Client: The target is bacterial ribosome-binding factor A: MAKIRTGRVGEQIKKELSLLIQTELKDPRIGFITVTGVDVTNDLSQAKVYLSVLGDEEQKTSSLKALDKANGYLRSELGKRIRLRHIPELIFKIDESIAYGSRIEKLLSDIDKDEK

The starting antibody Fv, numbered sequentially along each chain, is: VH: EVQLQESGPSLVKPSQTLSLTCSVTGDSITSGYWSWIRKFPGNKLEYMGYISYSGSTYYHPSLKSRISITRDTSKNQHYLQLSSVTTEDTATYYCANGRLEYWGEGTLVTVSA VL: DIVLTQSPATLSVTPGDSVSLSCRASQSFEYDLHWYQQKSHESPRLLIKYLSVRASGIPSRFSGSGSGTDFTLSINSVETEDFGMYFCQQLIADSLTFGGGTKLEIK

Folding the sequences together gives this model.
């Protein structure tokens, strides 16, 4: 039950945040960004916001810095659009899920191999 | 407000390097992102890449071995170079700002022997 | 890469008609869908950004909607200046692609 509710909150934050980043932020350092996922803690205190950025590590770093600088503004604007008691603290991260998933599968494969 | 204009040769021979200039007015190329897009015969659009406010670049993976985007901030211009062209590179080439809101007029480049 | 399939390829209408142009994505996404108009001998012009937000100076007869894999550009009461090509465009997970276009032409 808690996972279903936090999943719905996560999707709502993903929707509204995607629109806010693209329509309200004027920072020229914000590049080609996609919000790929939002994971909210069970107590709704934190939201991890995963981003995909078209570009290399410099563009990723610059985009993260710009979003962190705008964190308070984005959280305030979310509060106007989402009816929650508290808007979670936003933690911006680069989405490395494909690369991360491949590393996890390799590690699990190495562990599961019959070296024993 | 932002205006972009492409310029360069309209005819390039196979195996040569296609070189185009984008002249920008109404904004500085040291702010934001600056893109190249091309439209093939038959109306297919392809995003080619960008150069950022800091001079960092992104290139479409299919073009990465042949493409170079550079700039001259003192002239407020950025440049496209595409090496080893073939007739399949015949297209109208556009430059645009990073959000693809403002586009240049486009320039047709024909690759022909 | 996400493939955007636009239909119909050509849509013939009389000025005053209301029309809908379809863009279907090979993968589901939500908001990073944009629409461009390109008239003969002109450069592309941004119409709708982020699914439903009209770009500056775009008349209210243009609107965008959709979800999942199915997206629509609607033109309410087509005017003679609206004839031309229409393209959808997306950016998701390192991919920036355009649809094949729909030609809106006079009947």
């Amino acid at each position: 039950m808690a996972k279903i509710r936090t999943g719905r909150v996560g999707e709502q934050i993903k929707k509204e945040l995607s629109l806010l980043i693209q329509t309200e932020l004027k920072d020229p350092r914000i590049g080609f960004i996609t919000v790929t996922g939002v994971d909210v803690t069970n107590d709704l205190s934190q939201a991890k916001v995963y981003l995909s950025v078209l570009g290399d590590e410099e563009q990723k770093t610059s985009s993260l810095k710009a979003l962190d600088k705008a964190n308070g503004y984005l959280r305030s604007e979310l509060g106007k659009r989402i009816r929650l008691r508290h808007i979670p603290e936003l933690i911006f991260k680069i989405d490395e899920s494909i690369a991360y998933g491949s590393r996890i599968e390799k590690l699990l494969s190495d562990i599961d191999k019959d070296e024993k | 407000e932002v205006q972009l204009q492409e310029s360069g040769p309209s005819l390039v021979k196979p195996s040569q390097t296609l070189s185009l200039t984008c002249s920008v007015t109404g904004d500085s190329i040291t702010s934001g992102y600056w893109s190249w897009i091309r439209k093939f015969p038959g109306n297919k659009l392809e995003y080619m890449g960008y150069i950022s406010y800091s001079g960092s670049t992104y290139y479409h993976p299919s073009l990465k071995s042949r493409i170079s985007i550079t700039r001259d901030t003192s002239k407020n211009q950025h440049y496209l170079q595409l090496s080893s062209v073939t007739t399949e590179d015949t297209a109208t080439y556009y430059c645009a700002n990073g959000r693809l809101e403002y586009w240049g007029e486009g320039t047709l480049v024909t690759v022909s022997a | 890469d996400i493939v955007l399939t636009q239909s119909p390829a050509t849509l013939s209408v009389t000025p005053g008609d209301s029309v809908s142009l379809s863009c279907r994505a090979s993968q589901s996404f939500e908001y990073d869908l944009h629409w461009y108009q390109q008239k003969s001998h002109e450069s592309p012009r941004l119409l709708i950004k982020y699914l439903s937000v009209r770009a500056s100076g775009i008349p209210s007869r243009f609107s965008g909607s959709g979800s999942g894999t199915d997206f629509t550009l609607s033109i309410n009461s087509v005017e003679t200046e609206d004839f031309g090509m229409y393209f959808c465009q997306q950016l998701i997970a390192d991919s920036l692609t355009f649809g094949g276009g729909t030609k809106l032409e006079i009947k």

Consultant: All structures and binding effects here are computed predictions, not measurements.

Client: The first candidate changes Y to L at heavy position 50 and D to S at light position 32. How does it fare?

Consultant: It scores below the starting design, which remains the baseline. Heavy Y50, in CDR-H2, packs against target F32 and L54 and hydrogen-bonds to the L54 backbone. Leucine keeps only the L54 packing, while light position 32 touches target T34 either way. The missing ring and hydroxyl may matter, but neither edit is isolated.

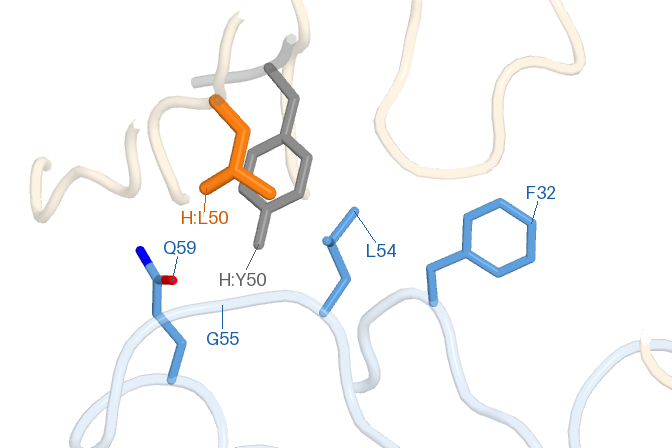
Heavy Y to L at position 50 near target F32 and L54, with the old side chain gray, the new orange and the target blue. These views use one predicted model apiece and draw its polar contacts as dashes; the text goes by what most predictions agree on, which may be fewer bonds.

Client: What about R to L at heavy position 99?

Consultant: Predicted affinity is lower. This CDR-H3 arginine hydrogen-bonds to both the side chain and backbone of Q22, on a target helix. Leucine can make neither bond and only grazes the target.

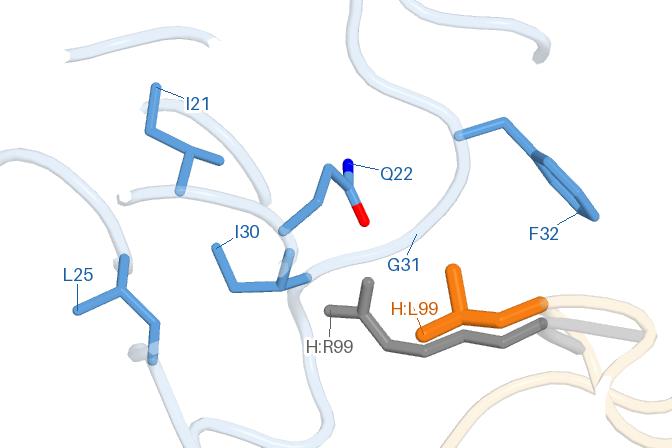
Heavy R to L at position 99, beside target Q22 and G31.

Client: And D to Y at light position 94?

Consultant: The prediction is essentially level, so the baseline stays. This CDR-L3 position trades hydrogen bonds with target S52 for packing against target S102, suggesting those bonds are replaceable.

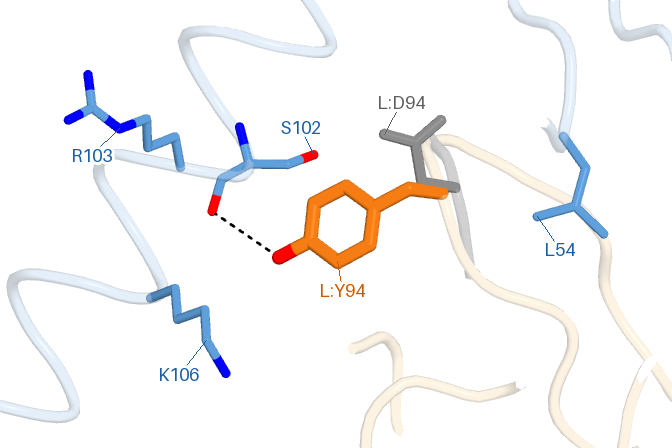
Light D to Y at position 94 near target L54 and S102, with the old binder overlaid on the new pose.

Client: Y to S at heavy position 50?

Consultant: That is a large predicted loss, with no reliable pose. Serine keeps a hydroxyl but is probably too short to reach the target's L54 backbone or cover its F32.

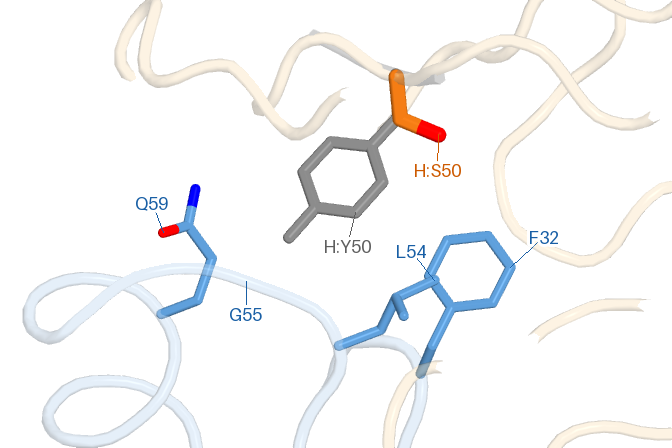
Heavy Y to S at position 50, overlaid on the earlier pose near target F32 and L54.

Client: How does S to N at heavy position 56 do?

Consultant: It comes out ahead in the prediction and becomes the baseline. The CDR-H2 serine hardly reaches target E58 and Q59. Asparagine packs against E58, and its longer polar side chain plausibly suits this polar stretch of helix.

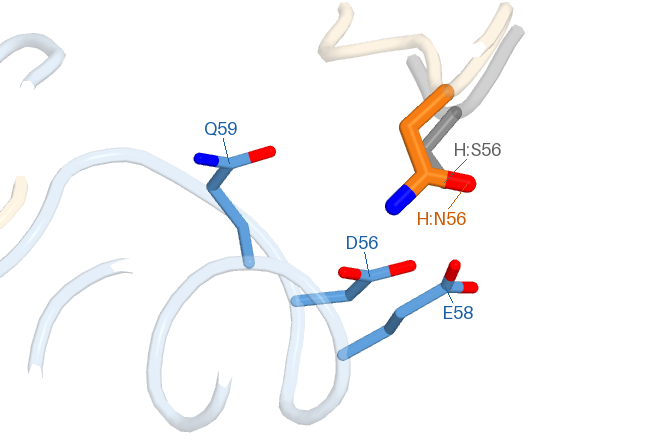
Heavy S to N at position 56, beside target E58 and Q59.

Client: L to P at light position 91?

Consultant: It scores far below the baseline, and its placement is uncertain. The CDR-L3 leucine packs against target F32 and L54, and its backbone hydrogen-bonds to target T34. Proline lacks a backbone NH and restricts the loop, either of which could disrupt that arrangement.

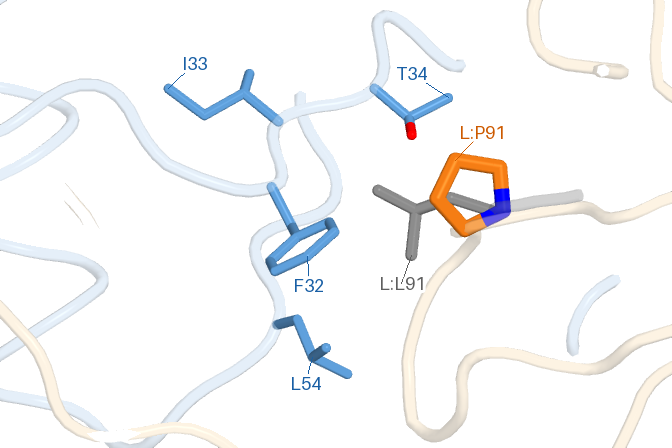
Light L to P at position 91, with target F32, T34 and L54.

Client: Y to Q at heavy position 53?

Consultant: Predicted affinity is much lower. In the starting design this CDR-H2 tyrosine lies against target R29 and hydrogen-bonds to target S62. Glutamine touches target P28 and R29 but makes no such bond, and heavy Y33 loses its bond to the R29 backbone. The ring may help seat this target loop.

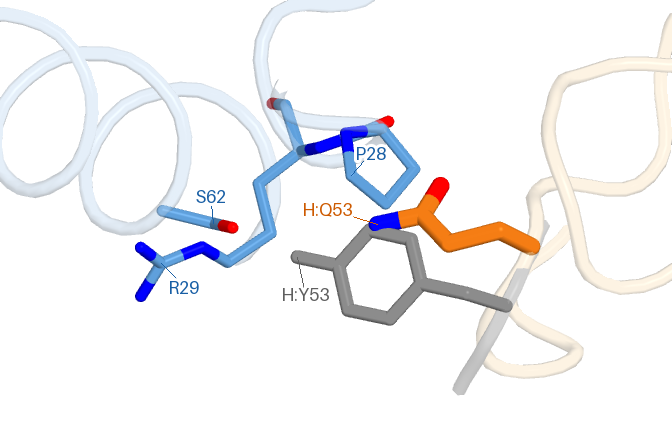
Heavy Y to Q at position 53, near target P28, R29 and S62.

Client: What happens with L to W at light position 91?

Consultant: A predicted gain makes this the new baseline. Tryptophan gives up target L54 but keeps F32 and hydrogen-bonds to the target's T34 and I33 backbone. Heavy R99 loses a bond to target Q22 but gains packing against G31 and F32. A large ring with an NH donor seems to suit a strand edge beside a hydrophobic patch.

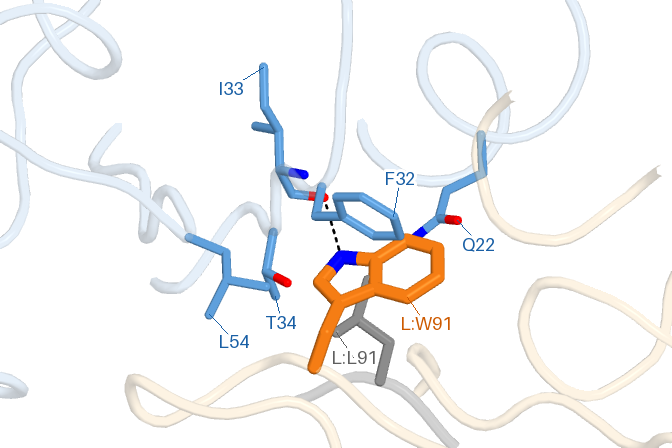
Light L to W at position 91, beside target F32, I33 and T34.

Client: Y to G at heavy position 58?

Consultant: The candidate falls far behind in the prediction and has no dependable pose. This CDR-H2 tyrosine covers target L54, and glycine removes that cover while possibly loosening the binder's backbone.

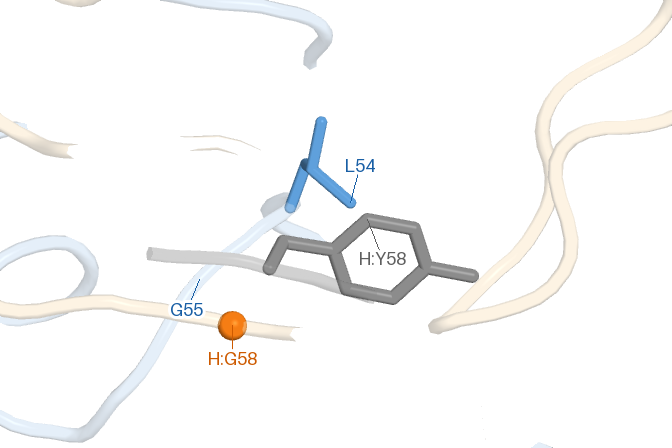
Heavy Y to G at position 58, near target L54 and G55.

Client: T to K at heavy position 57, with Q to N at light position 27?

Consultant: Predicted affinity hardly moves, and neither edit is kept. Neither original residue holds a steady target contact. The lysine only brushes target D56 and the asparagine stays clear, so both positions look peripheral.

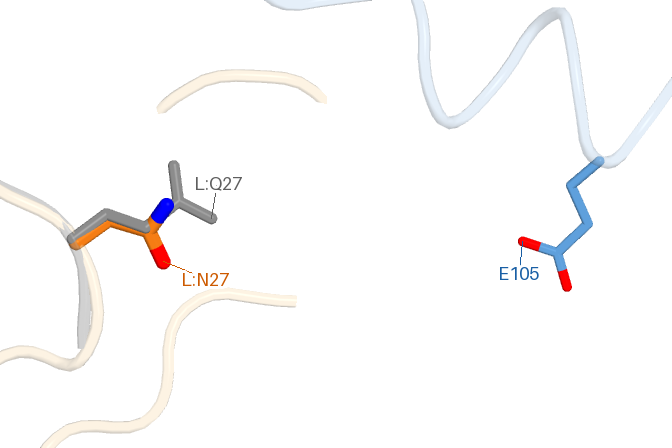
Light Q to N at position 27, with target E105.

Client: And two light edits, Y to H at position 50 and D to N at position 94?

Consultant: The pair scores above the baseline, and both carry forward. In CDR-L2, histidine keeps tyrosine's packing against target S18, L19 and Q22, while the hydrogen bond moves from the target's K15 backbone to its L19 backbone. Position 94 loses its charge and touches the target only faintly, before and after. The smaller ring may fit the helix better, but neither edit can take the credit alone.

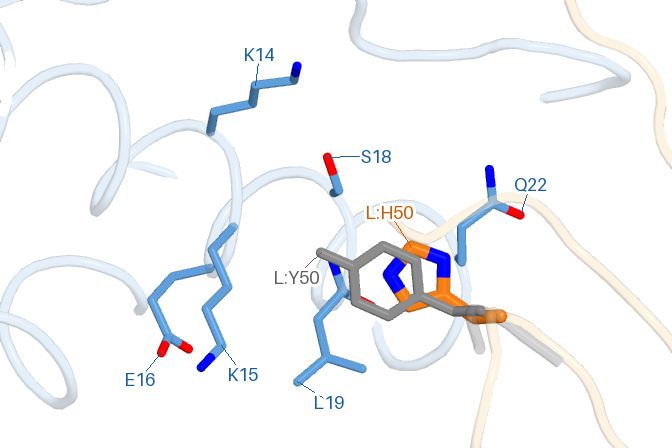
Light Y to H at position 50, against target K15, S18, L19 and Q22.

Client: Two heavy edits, Y to V at position 33 and R to L at position 99?

Consultant: Together they bring a large predicted loss. Y33, in CDR-H1, packs against target R29, G31, F32 and Q59, bonding to Q59 and the R29 backbone. Valine keeps only F32. Leucine retains arginine's packing but drops its bonds to target Q22 and the I21 backbone. Losing polar anchors at both positions probably adds up.

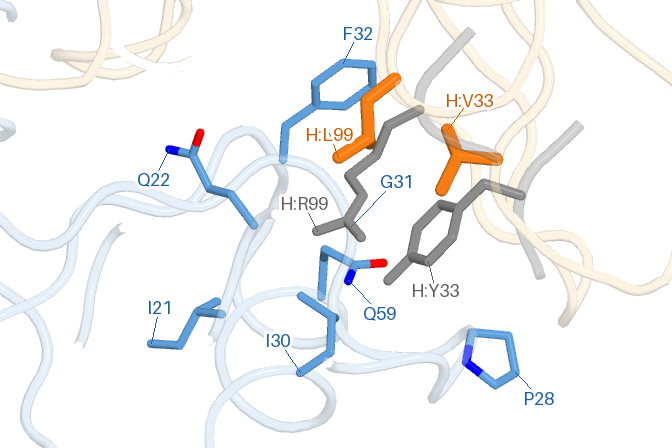
Heavy Y to V at position 33 and R to L at position 99, near target Q22, F32 and Q59.

Client: R to F at heavy position 99?

Consultant: It scores below the baseline. Phenylalanine still packs against target G31 and F32 but cannot hydrogen-bond to I21 or Q22. As with leucine, a hydrophobic side chain apparently cannot replace arginine's donors.

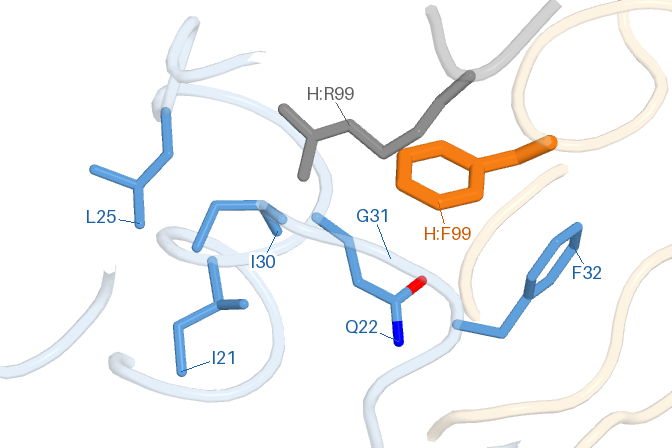
Heavy R to F at position 99, near target I21, Q22 and F32.

Client: What about Y to L at heavy position 50 by itself?

Consultant: Predicted affinity drops sharply, and no trustworthy pose emerges. The baseline has changed since the first candidate, so the two losses are not directly comparable. Still, hydrophobicity alone seems unable to replace tyrosine's fit against target F32 and L54.

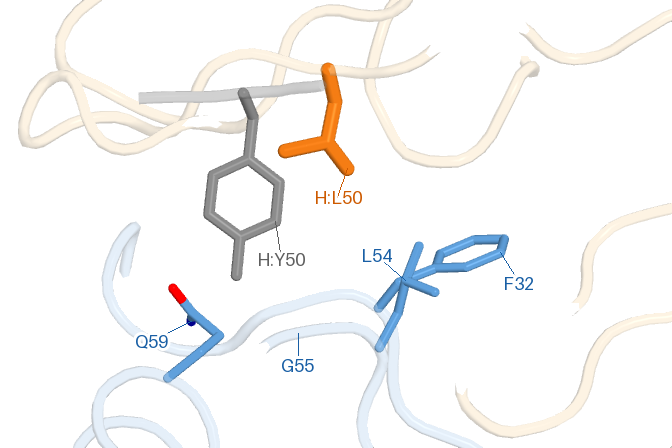
Heavy Y to L at position 50, with target F32 and L54.

Client: Y to W at heavy position 50, plus Y to M at heavy position 58?

Consultant: This comes out far behind in the prediction. Methionine still touches target L54, but tryptophan leaves F32 and L54 for target Q59. Heavy Y33 and L100 lose F32 too, and new hydrogen bonds elsewhere do not compensate. The bulkier ring may disturb the cluster, though methionine could share the blame.

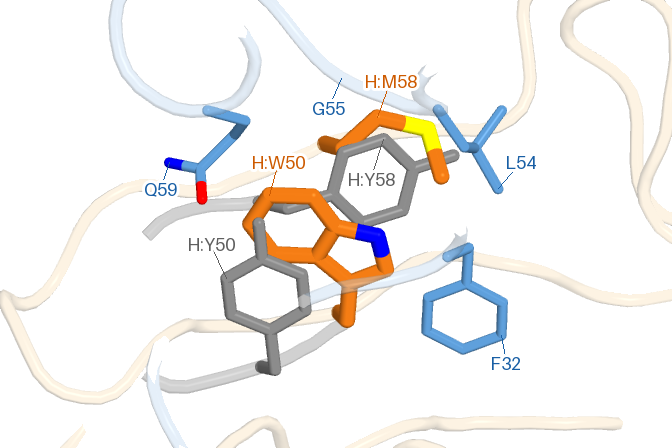
Heavy Y to W at position 50 and Y to M at position 58, near target F32, L54 and Q59.

Client: S to Q at heavy position 35, with Y to F at light position 31?

Consultant: The predicted loss is large. Glutamine packs against target F32, which serine only skims, while heavy Y33 and Y50 lose that contact. In CDR-L1, the ring shifts from target K15 to S18. Crowding around F32 is a plausible cause, but the edits are not separated.

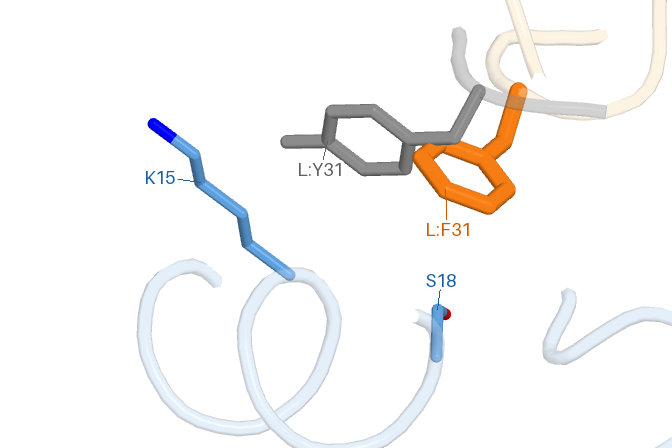
Light Y to F at position 31, beside target K15 and S18.

Client: Y to I at heavy position 33?

Consultant: Predicted affinity is lower, so the baseline holds. Isoleucine loses both of tyrosine's hydrogen bonds and only grazes target P28, G31, F32 and Q59. Like valine, it probably lacks the reach and polar tip needed here.

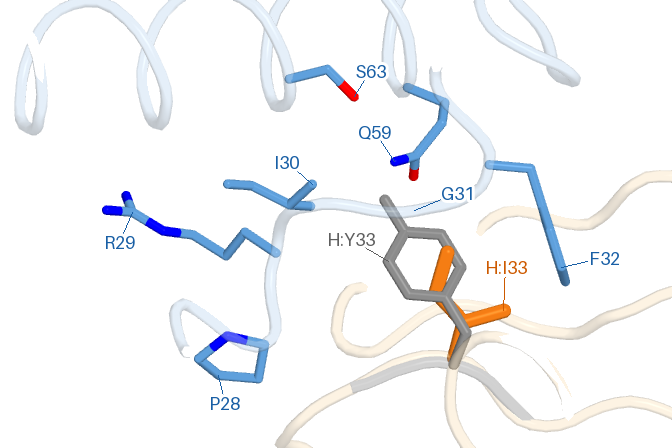
Heavy Y to I at position 33, near target R29, F32 and Q59.

Client: Which design is best overall?

Consultant: The one with S to N at heavy position 56 and, in the light chain, Y to H at position 50, L to W at position 91 and D to N at position 94. It scores far above the start, with a confidently predicted interface.

Its sequence is: VH: EVQLQESGPSLVKPSQTLSLTCSVTGDSITSGYWSWIRKFPGNKLEYMGYISYSGNTYYHPSLKSRISITRDTSKNQHYLQLSSVTTEDTATYYCANGRLEYWGEGTLVTVSA VL: DIVLTQSPATLSVTPGDSVSLSCRASQSFEYDLHWYQQKSHESPRLLIKHLSVRASGIPSRFSGSGSGTDFTLSINSVETEDFGMYFCQQWIANSLTFGGGTKLEIK

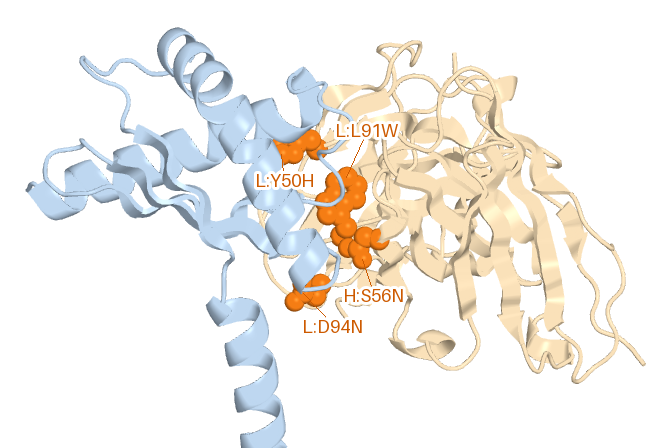
The final complex, with the target pale blue, the binder pale orange and the changed side chains as orange spheres.

Client: So what does this target want from a binder?

Consultant: The predictions favor surrounding target F32 and L54 with side chains that combine packing and hydrogen bonding. That means tyrosines at heavy 33 and 50 and tryptophan at light 91, supported by heavy Y58 against target L54 and heavy Y53 against target R29.

At the edges, they favor arginine at heavy 99 for target I21 and Q22, and asparagine at heavy 56 for target E58 and Q59. Light H50 and N94 are supported only as a pair, while light 27 and 94 and heavy 57 look tolerant.

They disfavor shrinking those heavy tyrosines, replacing heavy R99 with a hydrophobic residue and putting proline at light 91. Less certainly, they also argue against extra bulk at heavy 35 or 50.